Engineer: The target is a small peptidoglycan-associated lipoprotein from Bacillaceae: MKSFRFLLLASFMILTVSCSKTKAADDLMLDSSQKQVIFFTDESDYQNEAPYYDAIIELKKEFPDEMKKMKVITAAKAKKYYSTFELKGCPAILVLHQNRITAKVNGDASKDKIIEPLSKALRTGT

The starting design is a 66-residue minibinder: SEEIIKIILEEYKNMGDKDYELAYKMYKILLKEEKKDPGNKKIKILIQMFKKKLIEGLKKDSEENQ

The two are predicted to dock like this:
């Protein structure tokens, strides 16, 4: 009886730790059954994020349904997600599917270095 | 560069909230103009205005997904 209760408590604690990424992202209201693009941008860094916007505009043409669901998070709100998504800061863009990061680009990158991994993640059926 | 700034200001006033592609085109033009005229405070202000409009437009495009 007592060892069974401790096993249940330990299992509960392990489960809560394992869900920390999904719980930290709960206020994003994500649907894990859908591919979710998330873009992190710093509105005060107006000179260094242009390749990400070039990439987003092209990706919206190729993947209009998926990119229409894109969430845009500005720097003040983005800080609480840096640990959750293993980000160094803005800019960053990622794709989530089934509670997994299936593509991530963070920091300095060319347009093509952003489009290539995101296109691959968005093209994949499941 | 003052003439281009005047034209861009008129585009800003006429721009709709969902015109994120136009906002980005103006943003890119202003980044190029800033390189030609570094330290121009009007250009820096305009870059910030258009980046805010670009971000707002991208958010509104996503929020209308129902």
């Amino acid at each position: 009886m007592k060892s069974f209760r401790f096993l249940l408590l330990a299992s509960f604690m392990i489960l809560t730790v394992s869900c920390s990424k999904t719980k930290a992202a709960d206020d994003l209201m994500l649907d894990s059954s859908q591919k979710q693009v998330i873009f992190f941008t710093d509105e005060s860094d107006y000179q260094n994020e242009a390749p990400y916007y070039d990439a987003i505009i092209e990706l919206k043409k190729e993947f209009p349904d998926e990119m229409k669901k894109m969430k845009v998070i500005t720097a003040a709100k983005a800080k609480k997600y840096y640990s959750t998504f293993e980000l160094k800061g803005c800019p960053a863009i990622l794709v989530l599917h089934q509670n997994r990061i299936t593509a991530k680009v963070n920091g300095d990158a060319s347009k093509d270095k952003i489009i290539e991994p995101l296109s691959k993640a968005l093209r994949t059926g499941t | 560069s003052e003439e281009i700034i005047k034209i861009i200001l008129e585009e800003y006033k006429n721009m709709g909230d969902k015109d994120y592609e136009l906002a980005y085109k103006m943003y890119k033009i202003l980044l190029k103009e800033e390189k030609k005229d570094p330290g121009n405070k009007k250009i820096k202000i305009l870059i910030q205005m258009f980046k805010k409009k670009l971000i707002e437009g991208l958010k509104k495009d996503s929020e209308e997904n129902q």

How does it sit?

Analyst: The structures and binding changes here are all computational predictions, not measurements. From the binder's second helix, Tyr20 rests against target Lys60, and Tyr24 against target Tyr53, Asp54 and Ile57. From its third, Lys51, Leu54 and Leu58 gather around target Tyr53, while Asp61 pairs with target Lys60 and Lys68. This is our initial working design, and every replacement is in the binder.

Engineer: Would aspartate in place of Tyr20, with arginine in place of Leu54, raise or lower binding?

Analyst: Lower it sharply, the model predicts. The original residues pack against target Lys60 and Tyr53, whereas this variant cannot be placed reliably. Putting charges at packing positions is a plausible cause, but neither replacement can be blamed individually.

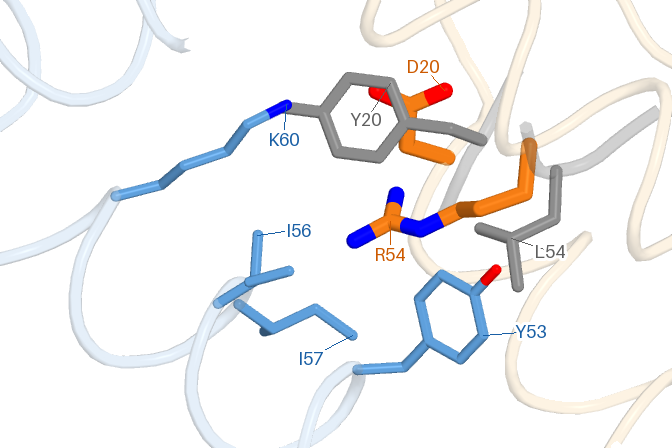
Aspartate in place of Tyr20 and arginine in place of Leu54 near target Tyr53 and Lys60, with old side chains gray, new ones orange and target residues blue. Throughout, dashed lines are the polar contacts of just the one model drawn; a bond that most other predictions lack is treated as absent in the text.

Engineer: How would binding shift with threonine in place of Lys51 and isoleucine in place of Leu58?

Analyst: No real shift is predicted. Threonine gives up lysine's salt bridge to target Glu49 and hydrogen bonds to the target backbone, and lies against target Tyr46 and Tyr53. Position 58 moves from target Tyr53 and Lys60 to Ile56. New packing may offset the polar losses.

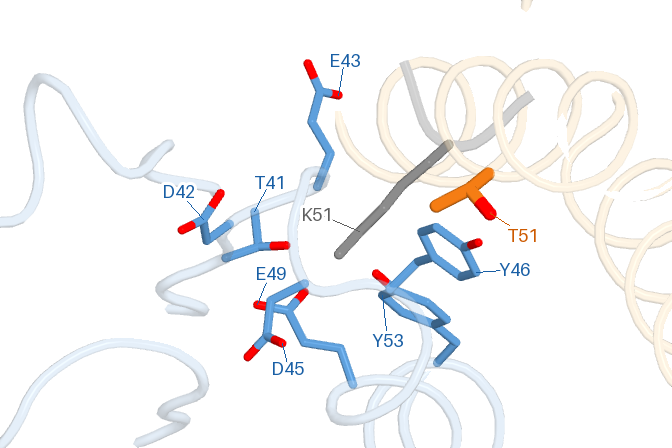
Threonine in place of Lys51, with target Tyr46, Glu49 and Tyr53.

Engineer: If we put lysine in place of Asp61, do we lose affinity?

Analyst: Yes, predicted affinity falls. The salt bridges to target Lys60 and Lys68 disappear, and the new lysine only grazes the latter. That positive patch probably prefers a negative partner.

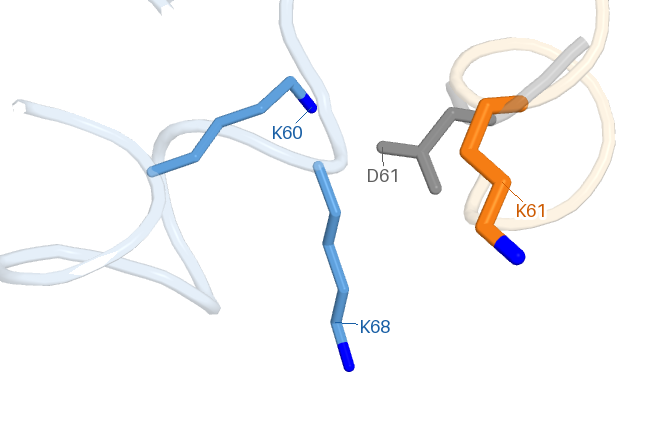
Lysine in place of Asp61, with target Lys60 and Lys68.

Engineer: Up, down or flat for glutamate in place of Asp17?

Analyst: Flat, as modelled. Neither acid makes lasting contact with the target from this loop, so the extra length seems immaterial.

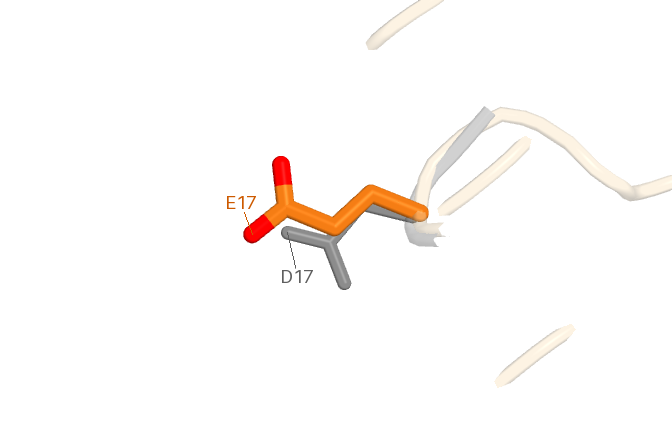
Glutamate in place of Asp17, with no target residue close enough to draw.

Engineer: Is methionine in place of Leu54 likely to make the binder stickier?

Analyst: No, binding is expected to stay level. Both side chains lean on target Tyr53, suggesting that either hydrophobic shape can cover the ring.

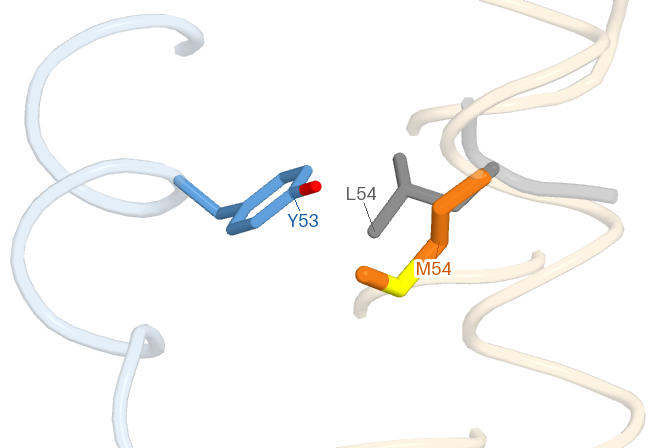
Methionine in place of Leu54, with target Tyr53.

Engineer: Can I order asparagine in place of Lys51 without worrying about binding?

Analyst: Going by the prediction, yes, it holds steady. The salt bridge to target Glu49 goes, but asparagine hydrogen-bonds to target Tyr53 and the backbone of target Asp42 and Glu43. A neutral amide apparently serves about as well as a charge.

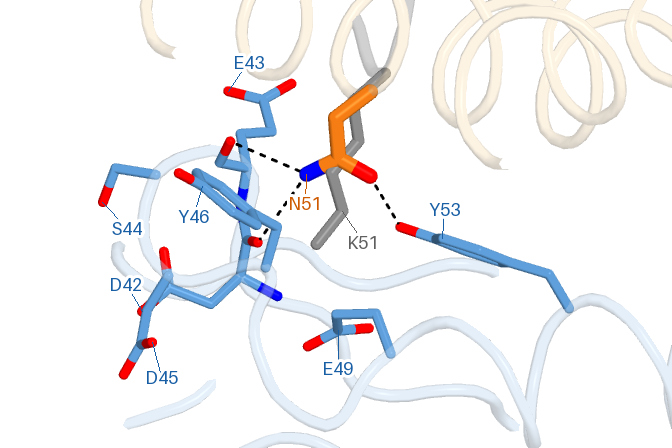
Asparagine in place of Lys51, with target Asp42, Glu43, Glu49 and Tyr53.

Engineer: Would arginine in place of Lys51 raise or lower binding?

Analyst: Neither, in the model. Arginine keeps the bridge to target Glu49 and the backbone bond to target Asp42, and bonds to target Thr41 instead of Asp45. It looks like an even exchange.

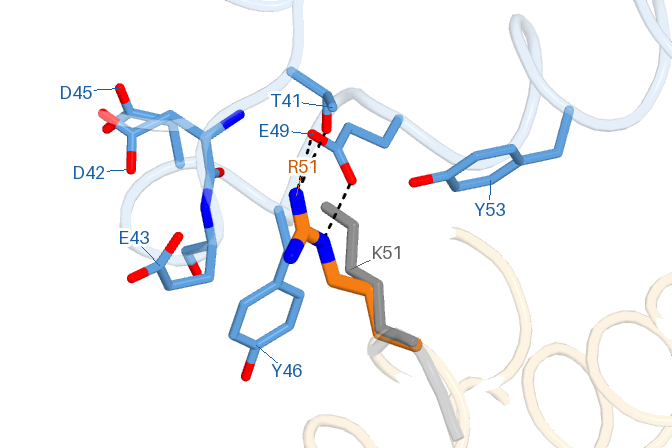
Arginine in place of Lys51, with target Thr41, Asp42 and Glu49.

Engineer: How would binding shift with phenylalanine in place of Tyr20?

Analyst: It is predicted to weaken. Without its hydroxyl, the ring meets target Ile57 instead of Lys60. The hydroxyl may help seat it beside that lysine, although no hydrogen bond is evident.

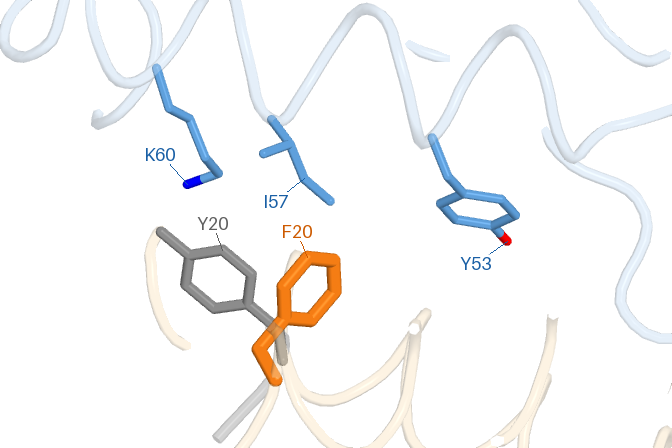
Phenylalanine in place of Tyr20, with target Tyr53, Ile57 and Lys60.

Engineer: Do we lose affinity with arginine in place of Lys59 and methionine in place of Glu64?

Analyst: No, computed affinity is kept. Arginine still touches target Val72 and adds a hydrogen bond to its backbone, with no evident benefit to the pair. Glu64 only brushes target Lys68, and methionine finds no regular partner, so little seems at stake there.

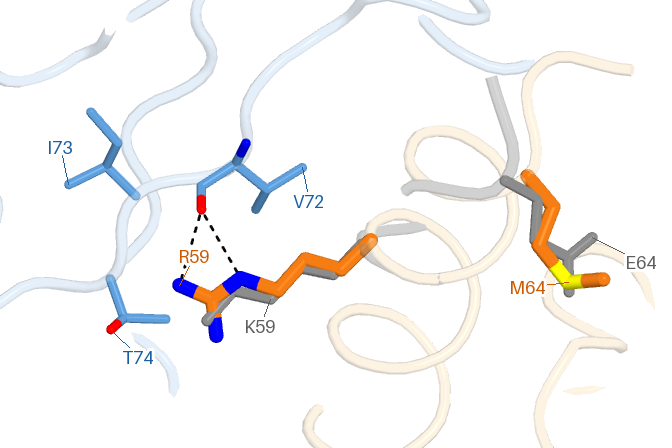
Arginine in place of Lys59 and methionine in place of Glu64, with target Val72, Ile73 and Thr74.

Engineer: Up, down or flat for tyrosine in place of Lys59?

Analyst: Down, by prediction. Both residues contact target Val72. Binder Leu58 loses touch with target Lys60, but that also happens in variants that hold level, so the contacts don't explain the drop.

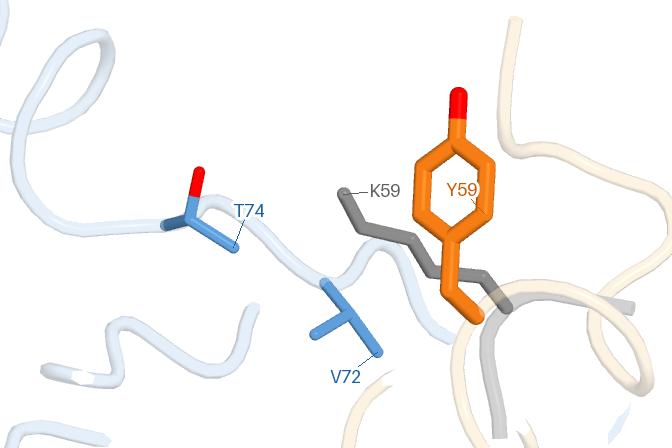
Tyrosine in place of Lys59, with target Val72 and Thr74.

Engineer: Is tryptophan in place of both Tyr24 and Lys51 likely to make the binder stickier?

Analyst: No, it is predicted to be far less sticky. The original residues flank target Tyr53 and make polar bonds nearby, while the variant has no dependable bound arrangement. The bulky rings may crowd the site, though their effects can't be separated.

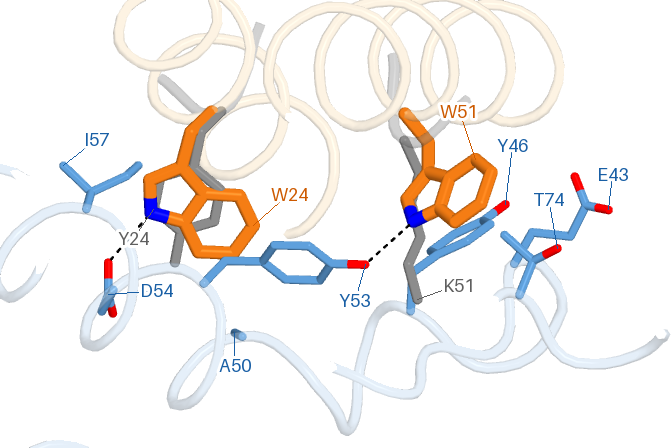
Tryptophan in place of Tyr24 and Lys51, with target Tyr46, Tyr53, Asp54 and Ile57.

Engineer: Can I safely order serine in place of Asn65?

Analyst: Yes, binding is expected to hold. Serine stays against target Lys68 and adds a hydrogen bond to its backbone, perhaps worth little so near the binder's end. The starting sequence remains the working design.

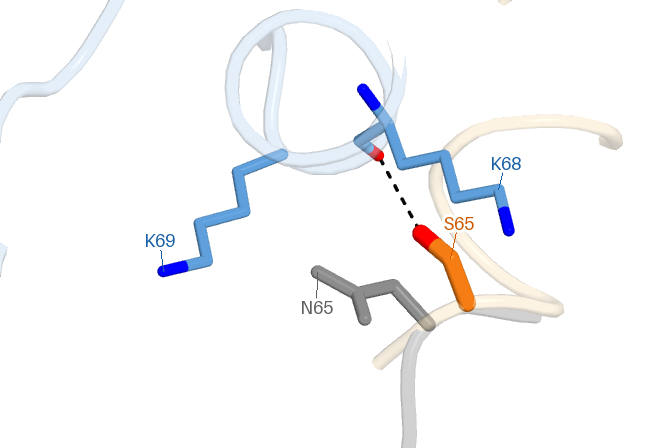
Serine in place of Asn65, with target Lys68 and Lys69.

Engineer: Would aspartate in place of Glu34 raise or lower binding?

Analyst: Raise it, the model predicts, and this becomes the working design. Glutamate hydrogen-bonds to target Gln47, which the shorter aspartate scarcely reaches. Binder Tyr27 also loses its bond to the backbone of target Tyr46, so the contacts leave the gain unexplained.

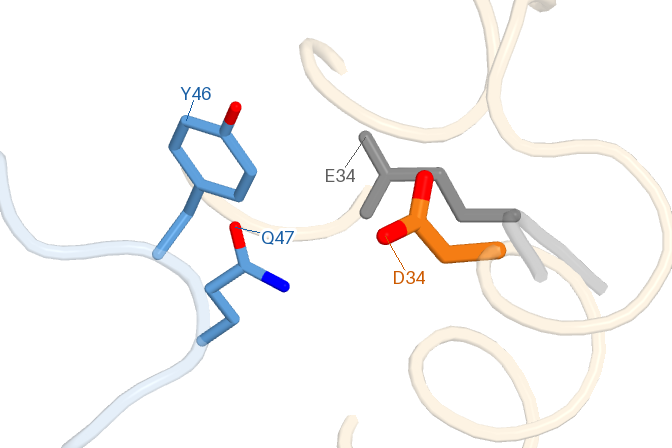
Aspartate in place of Glu34, with target Tyr46 and Gln47.

Engineer: How would binding shift with asparagine in place of Tyr27 and isoleucine in place of Leu58?

Analyst: Predicted binding weakens greatly. Position 27 trades packing against target Ala50 for a hydrogen bond to target Tyr46, and position 58 loses target Lys60. The binder shifts, parting its Tyr24 from target Tyr53 and its Lys28 from target Asp54. Since Ile58 is tolerated alongside Thr51, the missing ring is a suspect, but it isn't tested alone.

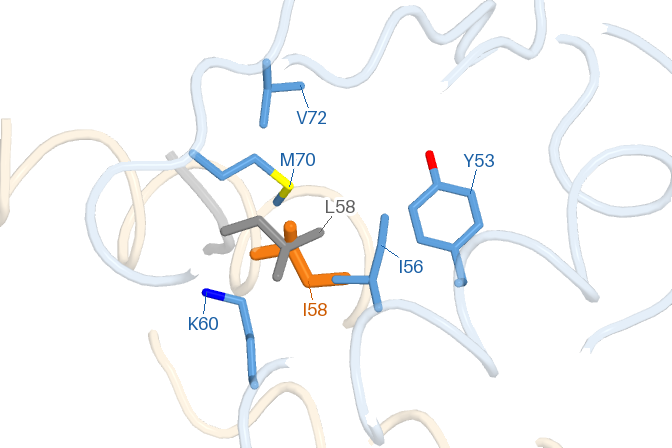
Isoleucine in place of Leu58, with target Tyr53, Ile56 and Lys60.

Engineer: Do we lose affinity with tryptophan in place of Tyr27 and arginine in place of Leu31?

Analyst: No, modelled affinity is kept. Tryptophan covers target Ala50 as tyrosine does, consistent with an aromatic ring suiting that spot. Position 31 exchanges contact with target Gln47 for a hydrogen bond to the backbone of target Tyr46.

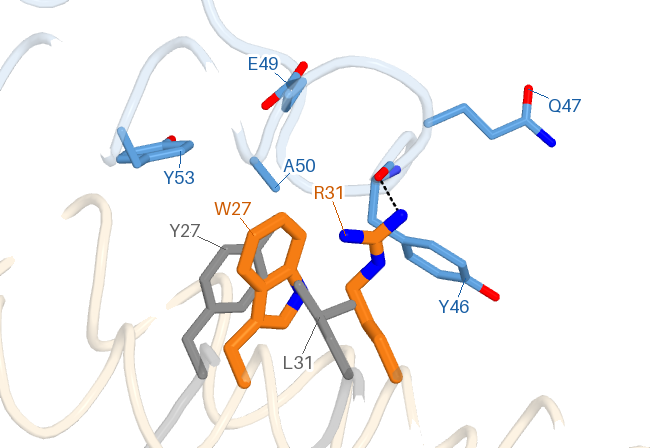
Tryptophan in place of Tyr27 and arginine in place of Leu31, with target Tyr46, Gln47 and Ala50.

Engineer: Up, down or flat for leucine in place of Ile55 and isoleucine in place of Leu58?

Analyst: Flat, as computed. Position 55 keeps target Thr41 and Glu43 but leaves Tyr53, while position 58 adds target Ile56. Swapping these isomers seems just to redistribute the packing.

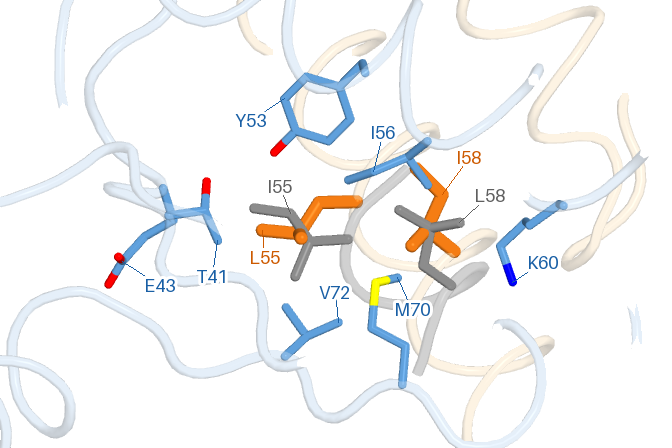
Leucine in place of Ile55 and isoleucine in place of Leu58, with target Thr41, Glu43, Tyr53 and Ile56.

Engineer: With Asp34 in the binder, is phenylalanine in place of Tyr20 likely to make it stickier?

Analyst: No, the prediction is far less sticky. Here tyrosine spans target Ile57 and Lys60, and phenylalanine retains only Ile57. Losses in both backgrounds suggest that the hydroxyl matters.

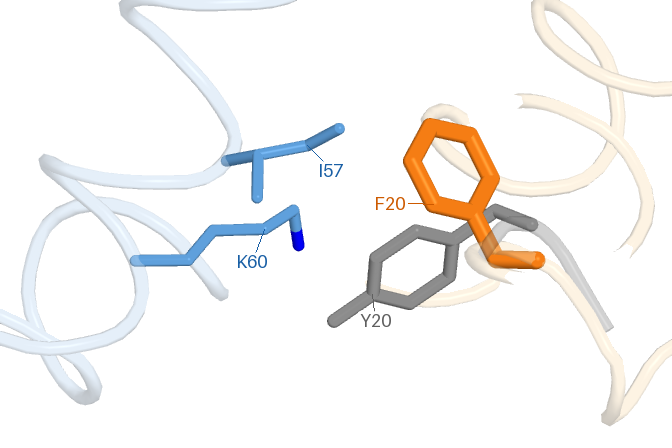
Phenylalanine in place of Tyr20, with target Ile57 and Lys60.

Engineer: Can I order leucine in place of Gln48 and asparagine in place of Lys52 without losing binding?

Analyst: Yes, binding is predicted to improve, and both join the working design. Leucine keeps the contact with target Tyr46 and adds target Ser44. Asparagine hydrogen-bonds to the backbone of target Glu43, where lysine simply rests against that residue. A closer fit to this target loop may be the reason, but neither replacement earns the credit alone.

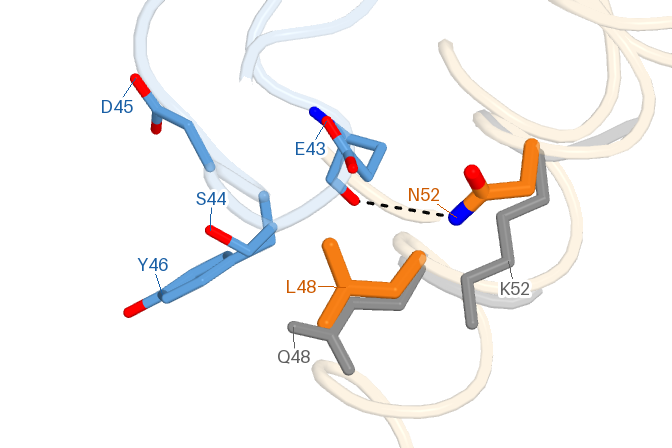
Leucine in place of Gln48 and asparagine in place of Lys52, with target Glu43, Ser44 and Tyr46.

Engineer: Which design comes out best?

Analyst: The one carrying Asp34, Leu48 and Asn52, with a confidently modelled interface and far better predicted binding than the start: SEEIIKIILEEYKNMGDKDYELAYKMYKILLKEDKKDPGNKKIKILILMFKNKLIEGLKKDSEENQ

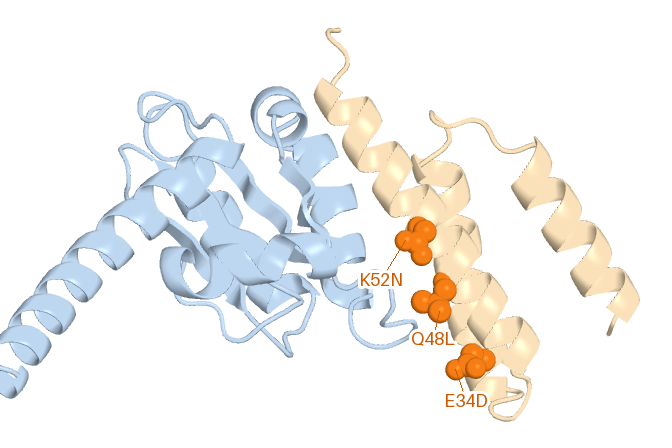
The whole final complex, with the target pale blue, the binder pale orange and side chains that differ from the start as orange spheres.

Engineer: What does this target want from a binder?

Analyst: The predictions favor aromatic and hydrophobic cover over the target helix around Tyr53, supplied by binder positions 20, 24, 27, 54, 55 and 58. They prefer tyrosine to phenylalanine at 20 and probably a ring at 27, while accepting similar hydrophobic residues at 54, 55 and 58. They also favor an acid at binder position 61 facing target Lys60 and Lys68, aspartate at 34, and the binder pair Leu48 and Asn52 along the target loop from Glu43 to Tyr46. Binder position 51 accepts several polar side chains.

They argue against lysine at binder position 61, tyrosine at 59, and three combinations: Asp20 with Arg54, tryptophan at both 24 and 51, and Asn27 with Ile58.